# Mutating a nanobody against a DUF695 protein

The target was a DUF695 domain-containing protein from Burkholderiaceae, possibly one domain of a longer chain. The modelled binding site spanned strands, a helical surface and nearby loops.

Target sequence: MGILKWLTVTLAFAACTAASAAPEEKAWEVLAAKDSAGNVRRIVRYRSDLPTWVQKASFASLVVISWPSGSPGGMPTKSESEQHYAFEDSLQAAEEWERTAVLAAAVTGEGKVQWHFLARSHDEFMRVLNKTLQGKPRLPITISLEKDPQWSNYRSFAGAR

Starting nanobody: EVQLQASGGGLVQAGGSLRLSCAASGRTSRIYAMAWFRQAPGKEREFVTAIIRSSGSTSYTDSVKGRFTISRDNAKNTVYLEMNSLKPEDTAVYYCATRSFSSGRFLENELLYHYWGQGTQVTVSS

The predicted pose of the binder on its target:
Amino acid sequence: MGILKWLTVTLAFAACTAASAAPEEKAWEVLAAKDSAGNVRRIVRYRSDLPTWVQKASFASLVVISWPSGSPGGMPTKSESEQHYAFEDSLQAAEEWERTAVLAAAVTGEGKVQWHFLARSHDEFMRVLNKTLQGKPRLPITISLEKDPQWSNYRSFAGAR
Amino acid sequence: EVQLQASGGGLVQAGGSLRLSCAASGRTSRIYAMAWFRQAPGKEREFVTAIIRSSGSTSYTDSVKGRFTISRDNAKNTVYLEMNSLKPEDTAVYYCATRSFSSGRFLENELLYHYWGQGTQVTVSS
């Protein structure tokens, strides 16, 4: 009878095939909220999977960078969006190269853009940020440094779907 | 950083055809999708079409379906827009744009594109 093969080997085989392949089609998810007139008021981009080097036990720091938008409707202008993406691109690349942090989510709307990083430590994050900004004009950003060992912030994006 | 150069615009009579090109340079490995937007005088910029670089998957706004075709040449980091059966309402500046994050959602939303070209004028006379 082939019933015995389900016990240990089959279960290990099923576990190997199930979870690790799921996020391969998309690394990011996008959610958009609209007002009653159909205008987009909020956009959330979040990582649907994380690099294997981002382990919960080691990345217990949360850094949120906020950049105010000038528009009264709370969405960036074209020029602001270009500046936001230039900043995001340079910082994300630097933090991931150093493996000090990963950009887990970016939220646009309600008068600002907010970047949510899962970081190894606040000090390491700030070192890479300062290096990235060296010699550049002052940016209108504010920085929140938090501890989040449960990843409750990141789970709020992934769980909200 | 990615630089985009759009070209191929011009003046054409209604019913005519044009082919636009958008060549990307710089850190082109960061390109996930490329899109065309257009802006007519006095109007908001609107989505025309997009293509996902790796899969070749496309999206079109309804008003251009069956008339416009987007295609890609990944070796040249270039996308093309074949525009057929042109109408006066297709008159606009056509902009190309790129998205660097890997999501095929909301390809029509201009706030989800990182880099933009300067545009090329298309004028369709009646």

On the target, the site included W28, E29, V30, A32, I43 and R45 in strands, V40 and P76 in loops, and the helical residues Y85 and D89. Numbering runs sequentially along each chain, not by an antibody scheme.

All structures and outcomes here were computed, not measured. A script chose the mutations, all in the binder's CDR3 loop, and applied them to the best design so far, called the template.

## Design 1: L111→T + Y113→A

Binder L111 lay against target I43 and P76, its backbone hydrogen-bonded to Y85, while binder Y113 only grazed Y85. With both mutations applied, predicted binding was reduced.

The nanobody docked differently, with T111 against target E82 and A113 lacking a steady partner. The smaller side chains may have been too little to hold the original arrangement.

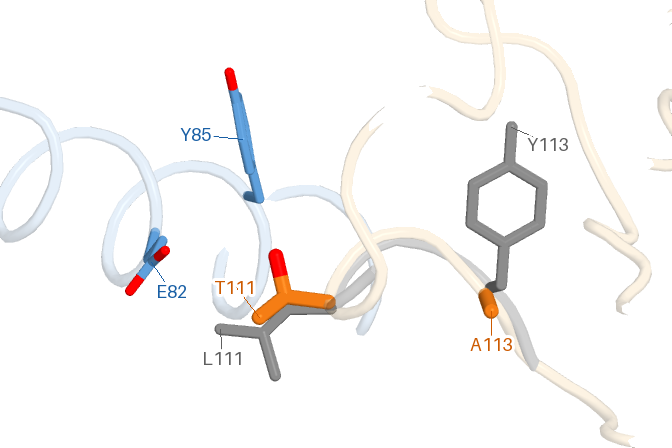
L111→T + Y113→A near target E82 and Y85, with the old binder laid onto the new pose (old side chains gray, new ones orange, target residues blue). Throughout, dashed lines are the polar contacts of just the one model drawn; the text counts only contacts that most of the models share.

## Design 2: S103→Y + H114→W

Binder S103 rested on target W28, and binder H114 on target Y85. Applied to this binder, the pair was predicted to be highly detrimental.

No reliable pose emerged. Both mutations added bulk beside aromatic rings of the target, so crowding at either site was plausible.

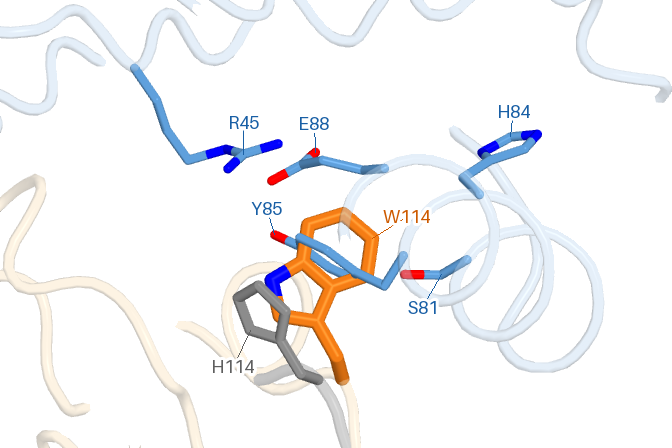
H114→W near target R45, Y85 and E88, with the variant laid onto the template's pose.

## Design 3: S102→R + L112→A

Binder S102 shared a backbone-to-backbone hydrogen bond with target W28, and binder L112 leaned on target R45. With these mutations, the binder was expected to grip far worse.

Its placement became uncertain. Arginine can make the same backbone bond but may not have fitted, while alanine removed most of leucine's packing surface.

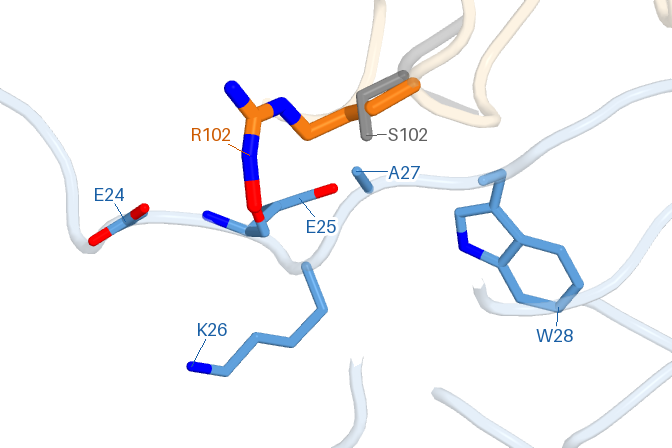
S102→R beside the target stretch from E24 to W28.

## Design 4: L112→F + H114→W

Binder L112 and H114 sat against target R45 and Y85, respectively. On the prediction, I'd call this pair a loser by a wide margin.

The complex could not be modelled with confidence. Aromatic rings can stack on arginine and tyrosine, but only given room and the right angle, which these perhaps lacked.

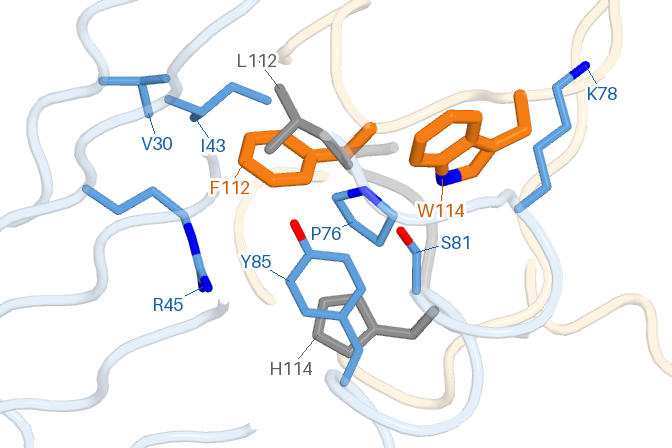
L112→F + H114→W among target V30, I43, R45 and Y85.

## Design 5: S103→R + R105→M

Binder S103 touched target W28, while binder R105 brushed target E29 and V30. For this variant, predicted affinity fell far below the template's.

There was no trustworthy pose to inspect. Position 103 may have had little space for arginine, or methionine may have forfeited an attraction to the target's acidic E29.

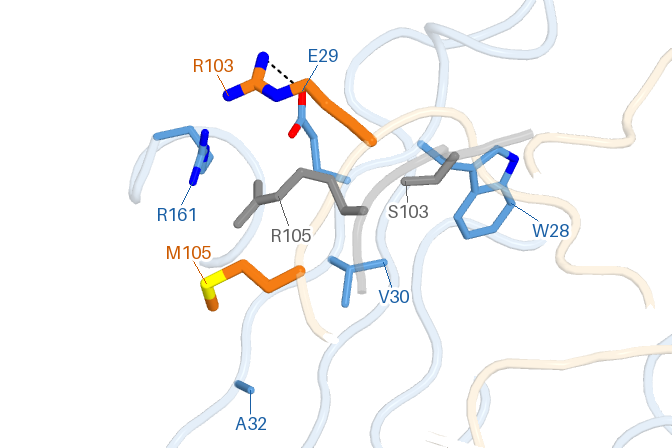
S103→R + R105→M near target W28, E29 and V30.

## Design 6: S102→G + L112→N

Binder S102 paired with the backbone of target W28, and binder L112 contacted target R45. With both replaced, modelled binding was greatly reduced.

No convincing docking remained. Glycine could have loosened the loop at its backbone bond, and polar asparagine was probably a poor substitute for leucine's greasy surface.

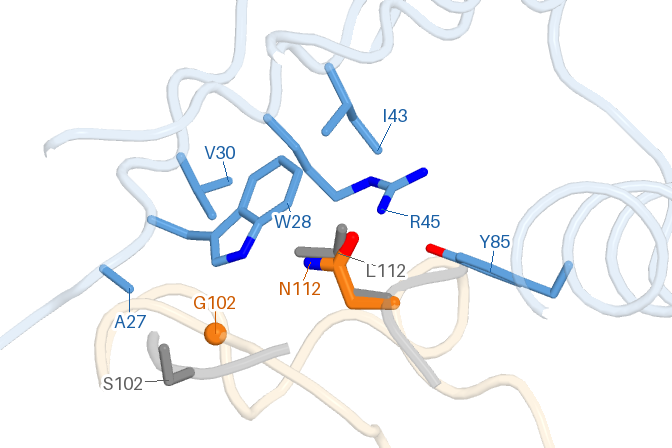
S102→G + L112→N near target W28, V30 and R45, with the variant laid onto the template's pose.

## Design 7: R105→M + F106→K

Binder R105 skimmed target E29 and V30, while binder F106 covered target V30 and A32. The combination was predicted to be severely detrimental to binding.

The binding geometry was left unresolved. Valine and alanine offer nothing to offset a buried charge, so lysine was a likely mismatch, though losing R105 may also have mattered.

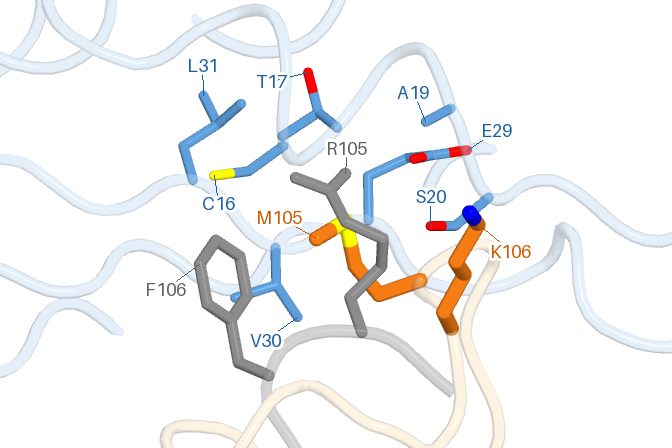
R105→M + F106→K with target E29, V30 and L31.

## Design 8: F106→S + L111→I

Binder F106 lay over target V30 and A32, and binder L111 engaged target I43, P76 and Y85. With these mutations, the modelled binder gripped worse.

It adopted another pose, with S106 just reaching target E24 and I111 against target A86. Serine probably could not replace the ring's nonpolar cover, and isoleucine's different branching may have contributed.

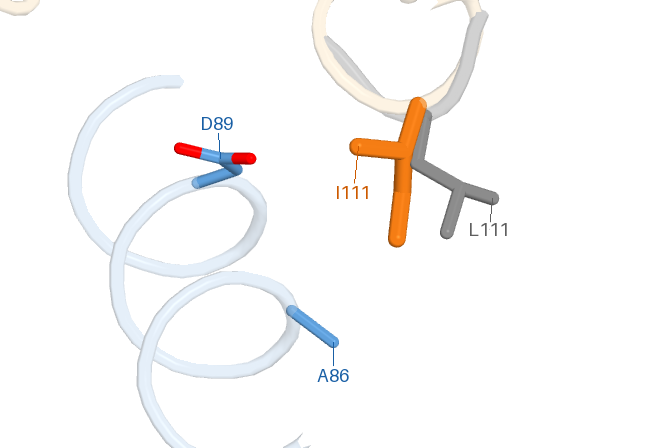
L111→I near target A86 and D89, with the old binder laid onto the new pose.

## Design 9: L111→D + H114→N

Binder L111 nestled against target I43 and P76, and both it and binder H114 contacted target Y85. I'd call this pair roughly neutral for predicted binding, and the starting nanobody remained the template.

The pose was different, however. D111 hydrogen-bonded to target S79 and touched Q83, while N114 met target P137. New contacts apparently compensated for the old ones, so this was no evidence that aspartate suited leucine's nonpolar site.

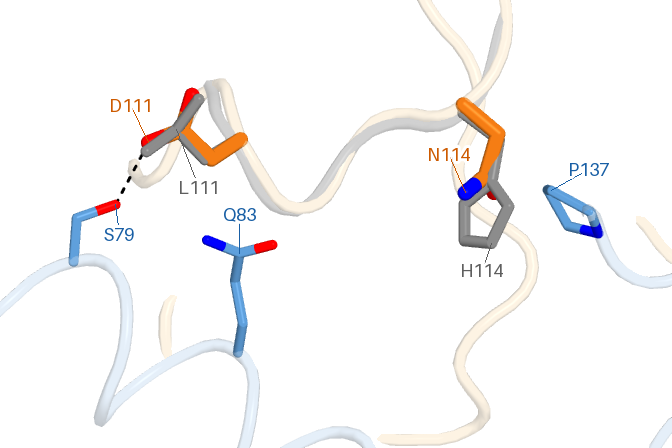
L111→D + H114→N with target S79, Q83 and P137, the old binder laid onto the new pose.

## Design 10: L111→R + L112→F

These neighboring binder leucines together covered target I43, P76 and R45. For this variant, computed affinity dropped steeply relative to the template.

No dependable pose was found. The new arginine would have brought charge to a nonpolar patch near the target's positive R45, and phenylalanine may have been too bulky.

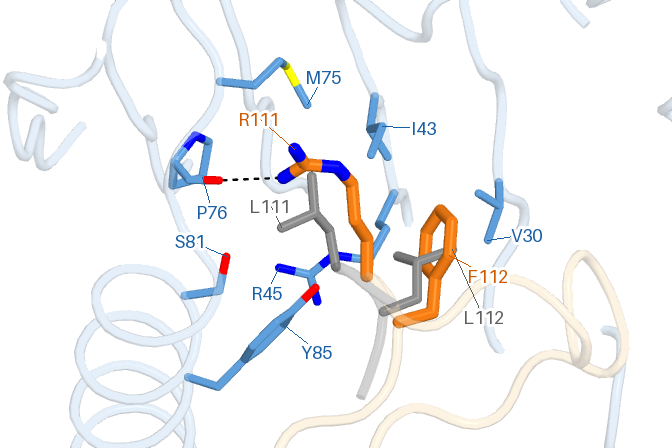
L111→R + L112→F among target I43, R45, P76 and Y85.

## Design 11: N109→S + Y113→I

Binder N109 made only glancing contact with target V40 and I43, as did binder Y113 with target Y85. With both mutations applied, expected binding was sharply reduced.

The nanobody could no longer be placed with certainty. Such faint contacts did not explain the loss, though one of these residues might have supported the loop's shape.

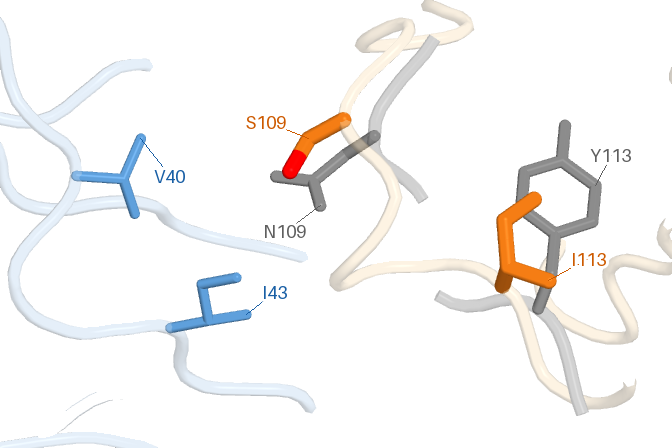
N109→S + Y113→I with target V40 and I43.

## Design 12: N109→L

Binder N109, a polar residue, hardly reached target V40 and I43. Applied alone, the mutation was predicted to be beneficial, and this design became the template.

L109 now packed against target V40. The gain belonged to this one mutation, most likely because leucine buried nonpolar surface that asparagine had left poorly covered.

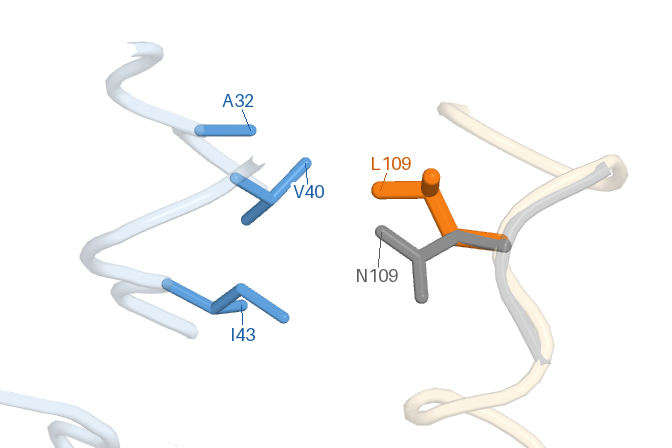
N109→L near target A32, V40 and I43.

## Design 13: S102→Y + F106→Q

Binder S102 held the backbone of target W28, and binder F106 sat on target V30 and A32. With these mutations, the binder was predicted to grip much worse than the L109 template.

Its position on the target became doubtful. Tyrosine may have obstructed the close backbone approach, while glutamine offered a polar amide to a greasy patch.

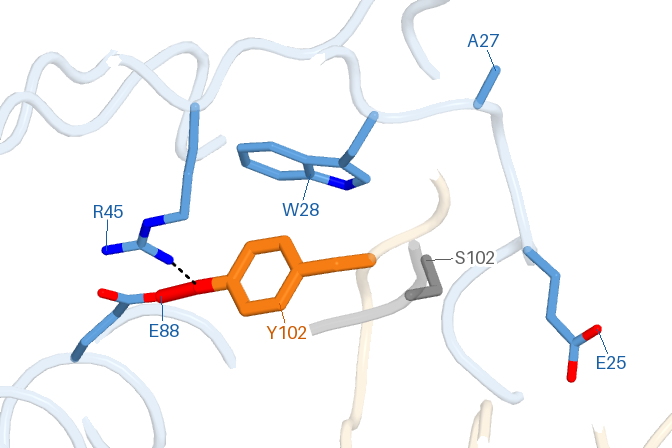
S102→Y near target E25, A27 and W28.

## Design 14: H114→Q + Y115→F

Binder H114 rested on target Y85, and binder Y115 hydrogen-bonded to target D89. I'd call this pair a predicted winner, and it joined L109 in the template.

Q114 still lay against target Y85, and F115 touched target D89 without the hydrogen bond. Binder L112 also traded a contact with target I43 for one with V30. The loop may have settled more comfortably, but the contacts did not clearly explain the gain, and neither mutation could be credited alone.

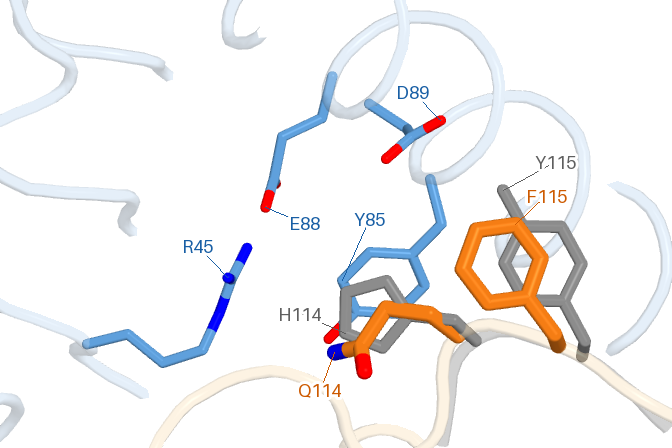
H114→Q + Y115→F beside target Y85, E88 and D89.

## Design 15: S100→T + G104→V

Neither binder S100 nor G104 had a lasting contact with the target. For this variant, predicted affinity rose, and both mutations were carried into the template.

The new residues had no steady target partners either. Elsewhere, binder Q114 gained a hydrogen bond to target Y85, while binder R105 lost one to the backbone of target V30. Threonine and valine branch close to the backbone and restrict its motion, so one or both may have steadied the loop.

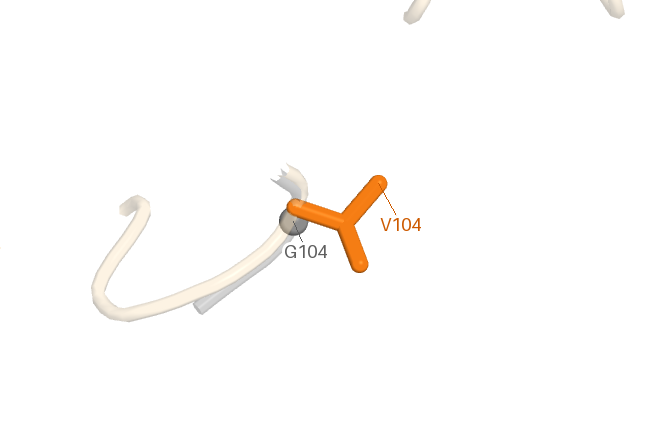
G104→V, with no target residue close enough to be drawn.

## Design 16: F101→Q + R105→M

Binder F101 pressed against target W28, V30 and R45, and binder R105 now formed a salt bridge with target E29. With the pair applied, computed binding was greatly reduced, and the template was kept.

The pose shifted. Q101 kept the same neighbors, M105 had no stable contact, and binder Q114 lost its hydrogen bond to target Y85. Binder S102 and S103 gained contacts, but binder E1 came near the like-charged target D89. Losing the salt bridge, the aromatic ring or both could account for the drop.

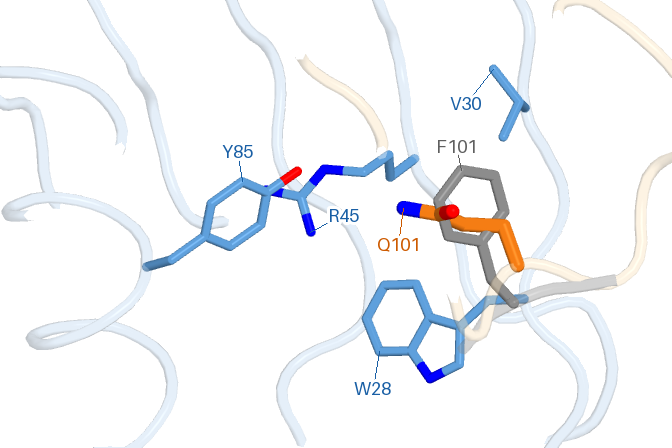
F101→Q among target W28, V30 and R45, with the old binder laid onto the new pose.

## Design 17: F106→G + Q114→H

Binder F106 covered target V30 and A32, while binder Q114 touched and hydrogen-bonded to target Y85. With these mutations, the binder was expected to grip far worse, so neither was kept.

In a shifted pose, G106 scarcely reached target V30, and H114 touched target Y85 and hydrogen-bonded to D89. Binder L109 slid from target V40 to I43, and framework contacts with target K78 and D89 disappeared. The missing ring was a likely cause, although its removal was not tested alone.

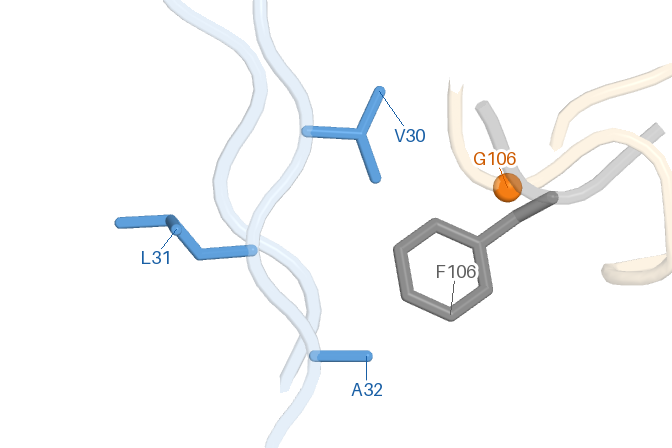
F106→G beside target V30, L31 and A32.

## The final design

The best overall was design 15, carrying S100→T + G104→V + N109→L + H114→Q + Y115→F. It was predicted to bind far better than the starting nanobody, with a confidently modelled interface.

Final sequence: EVQLQASGGGLVQAGGSLRLSCAASGRTSRIYAMAWFRQAPGKEREFVTAIIRSSGSTSYTDSVKGRFTISRDNAKNTVYLEMNSLKPEDTAVYYCATRTFSSVRFLELELLYQFWGQGTQVTVSS

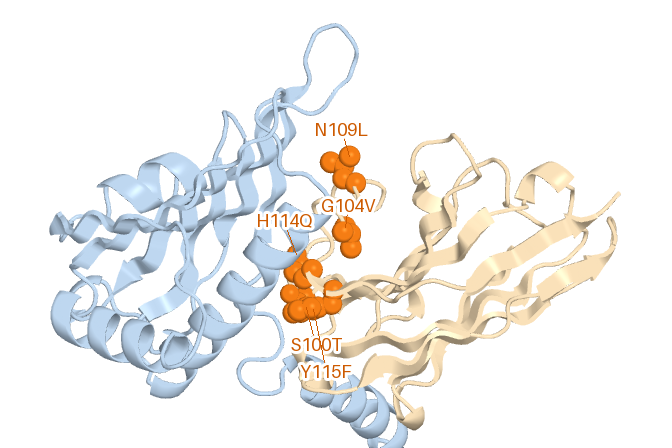
The final complex, with the target pale blue, the binder pale orange and side chains that differ from the start as orange spheres.

## What this target wants from a binder

The predictions favored a CDR3 that spread nonpolar side chains over the target's strands and an adjoining loop. Binder F101 lay on target W28, V30 and R45, and binder F106 on target V30 and A32. Binder leucines 109, 111 and 112 covered target V40, I43 and the V30 and R45 pair, respectively. Only L109's benefit was isolated.

Polar contacts surrounded this core. Small serines at binder 102 and 103 sat against target W28, the first through a backbone hydrogen bond. Binder R105 and R30 formed salt bridges with target E29 and D89, respectively, and target Y85 hydrogen-bonded with binder Q114 and the backbone of L111. Glutamine 114 and phenylalanine 115 were favored together on the helical side, as were branched residues at binder 100 and 104, which perhaps shaped the loop.

The predictions disfavored designs with bulky residues at binder 102 or 103, tryptophan at 114, or replacements for F101, R105, F106 or L112. Designs that changed L111 or Y113 never held the original pose. All these warnings came from paired mutations, so they mark positions to treat carefully without proving what each contributed.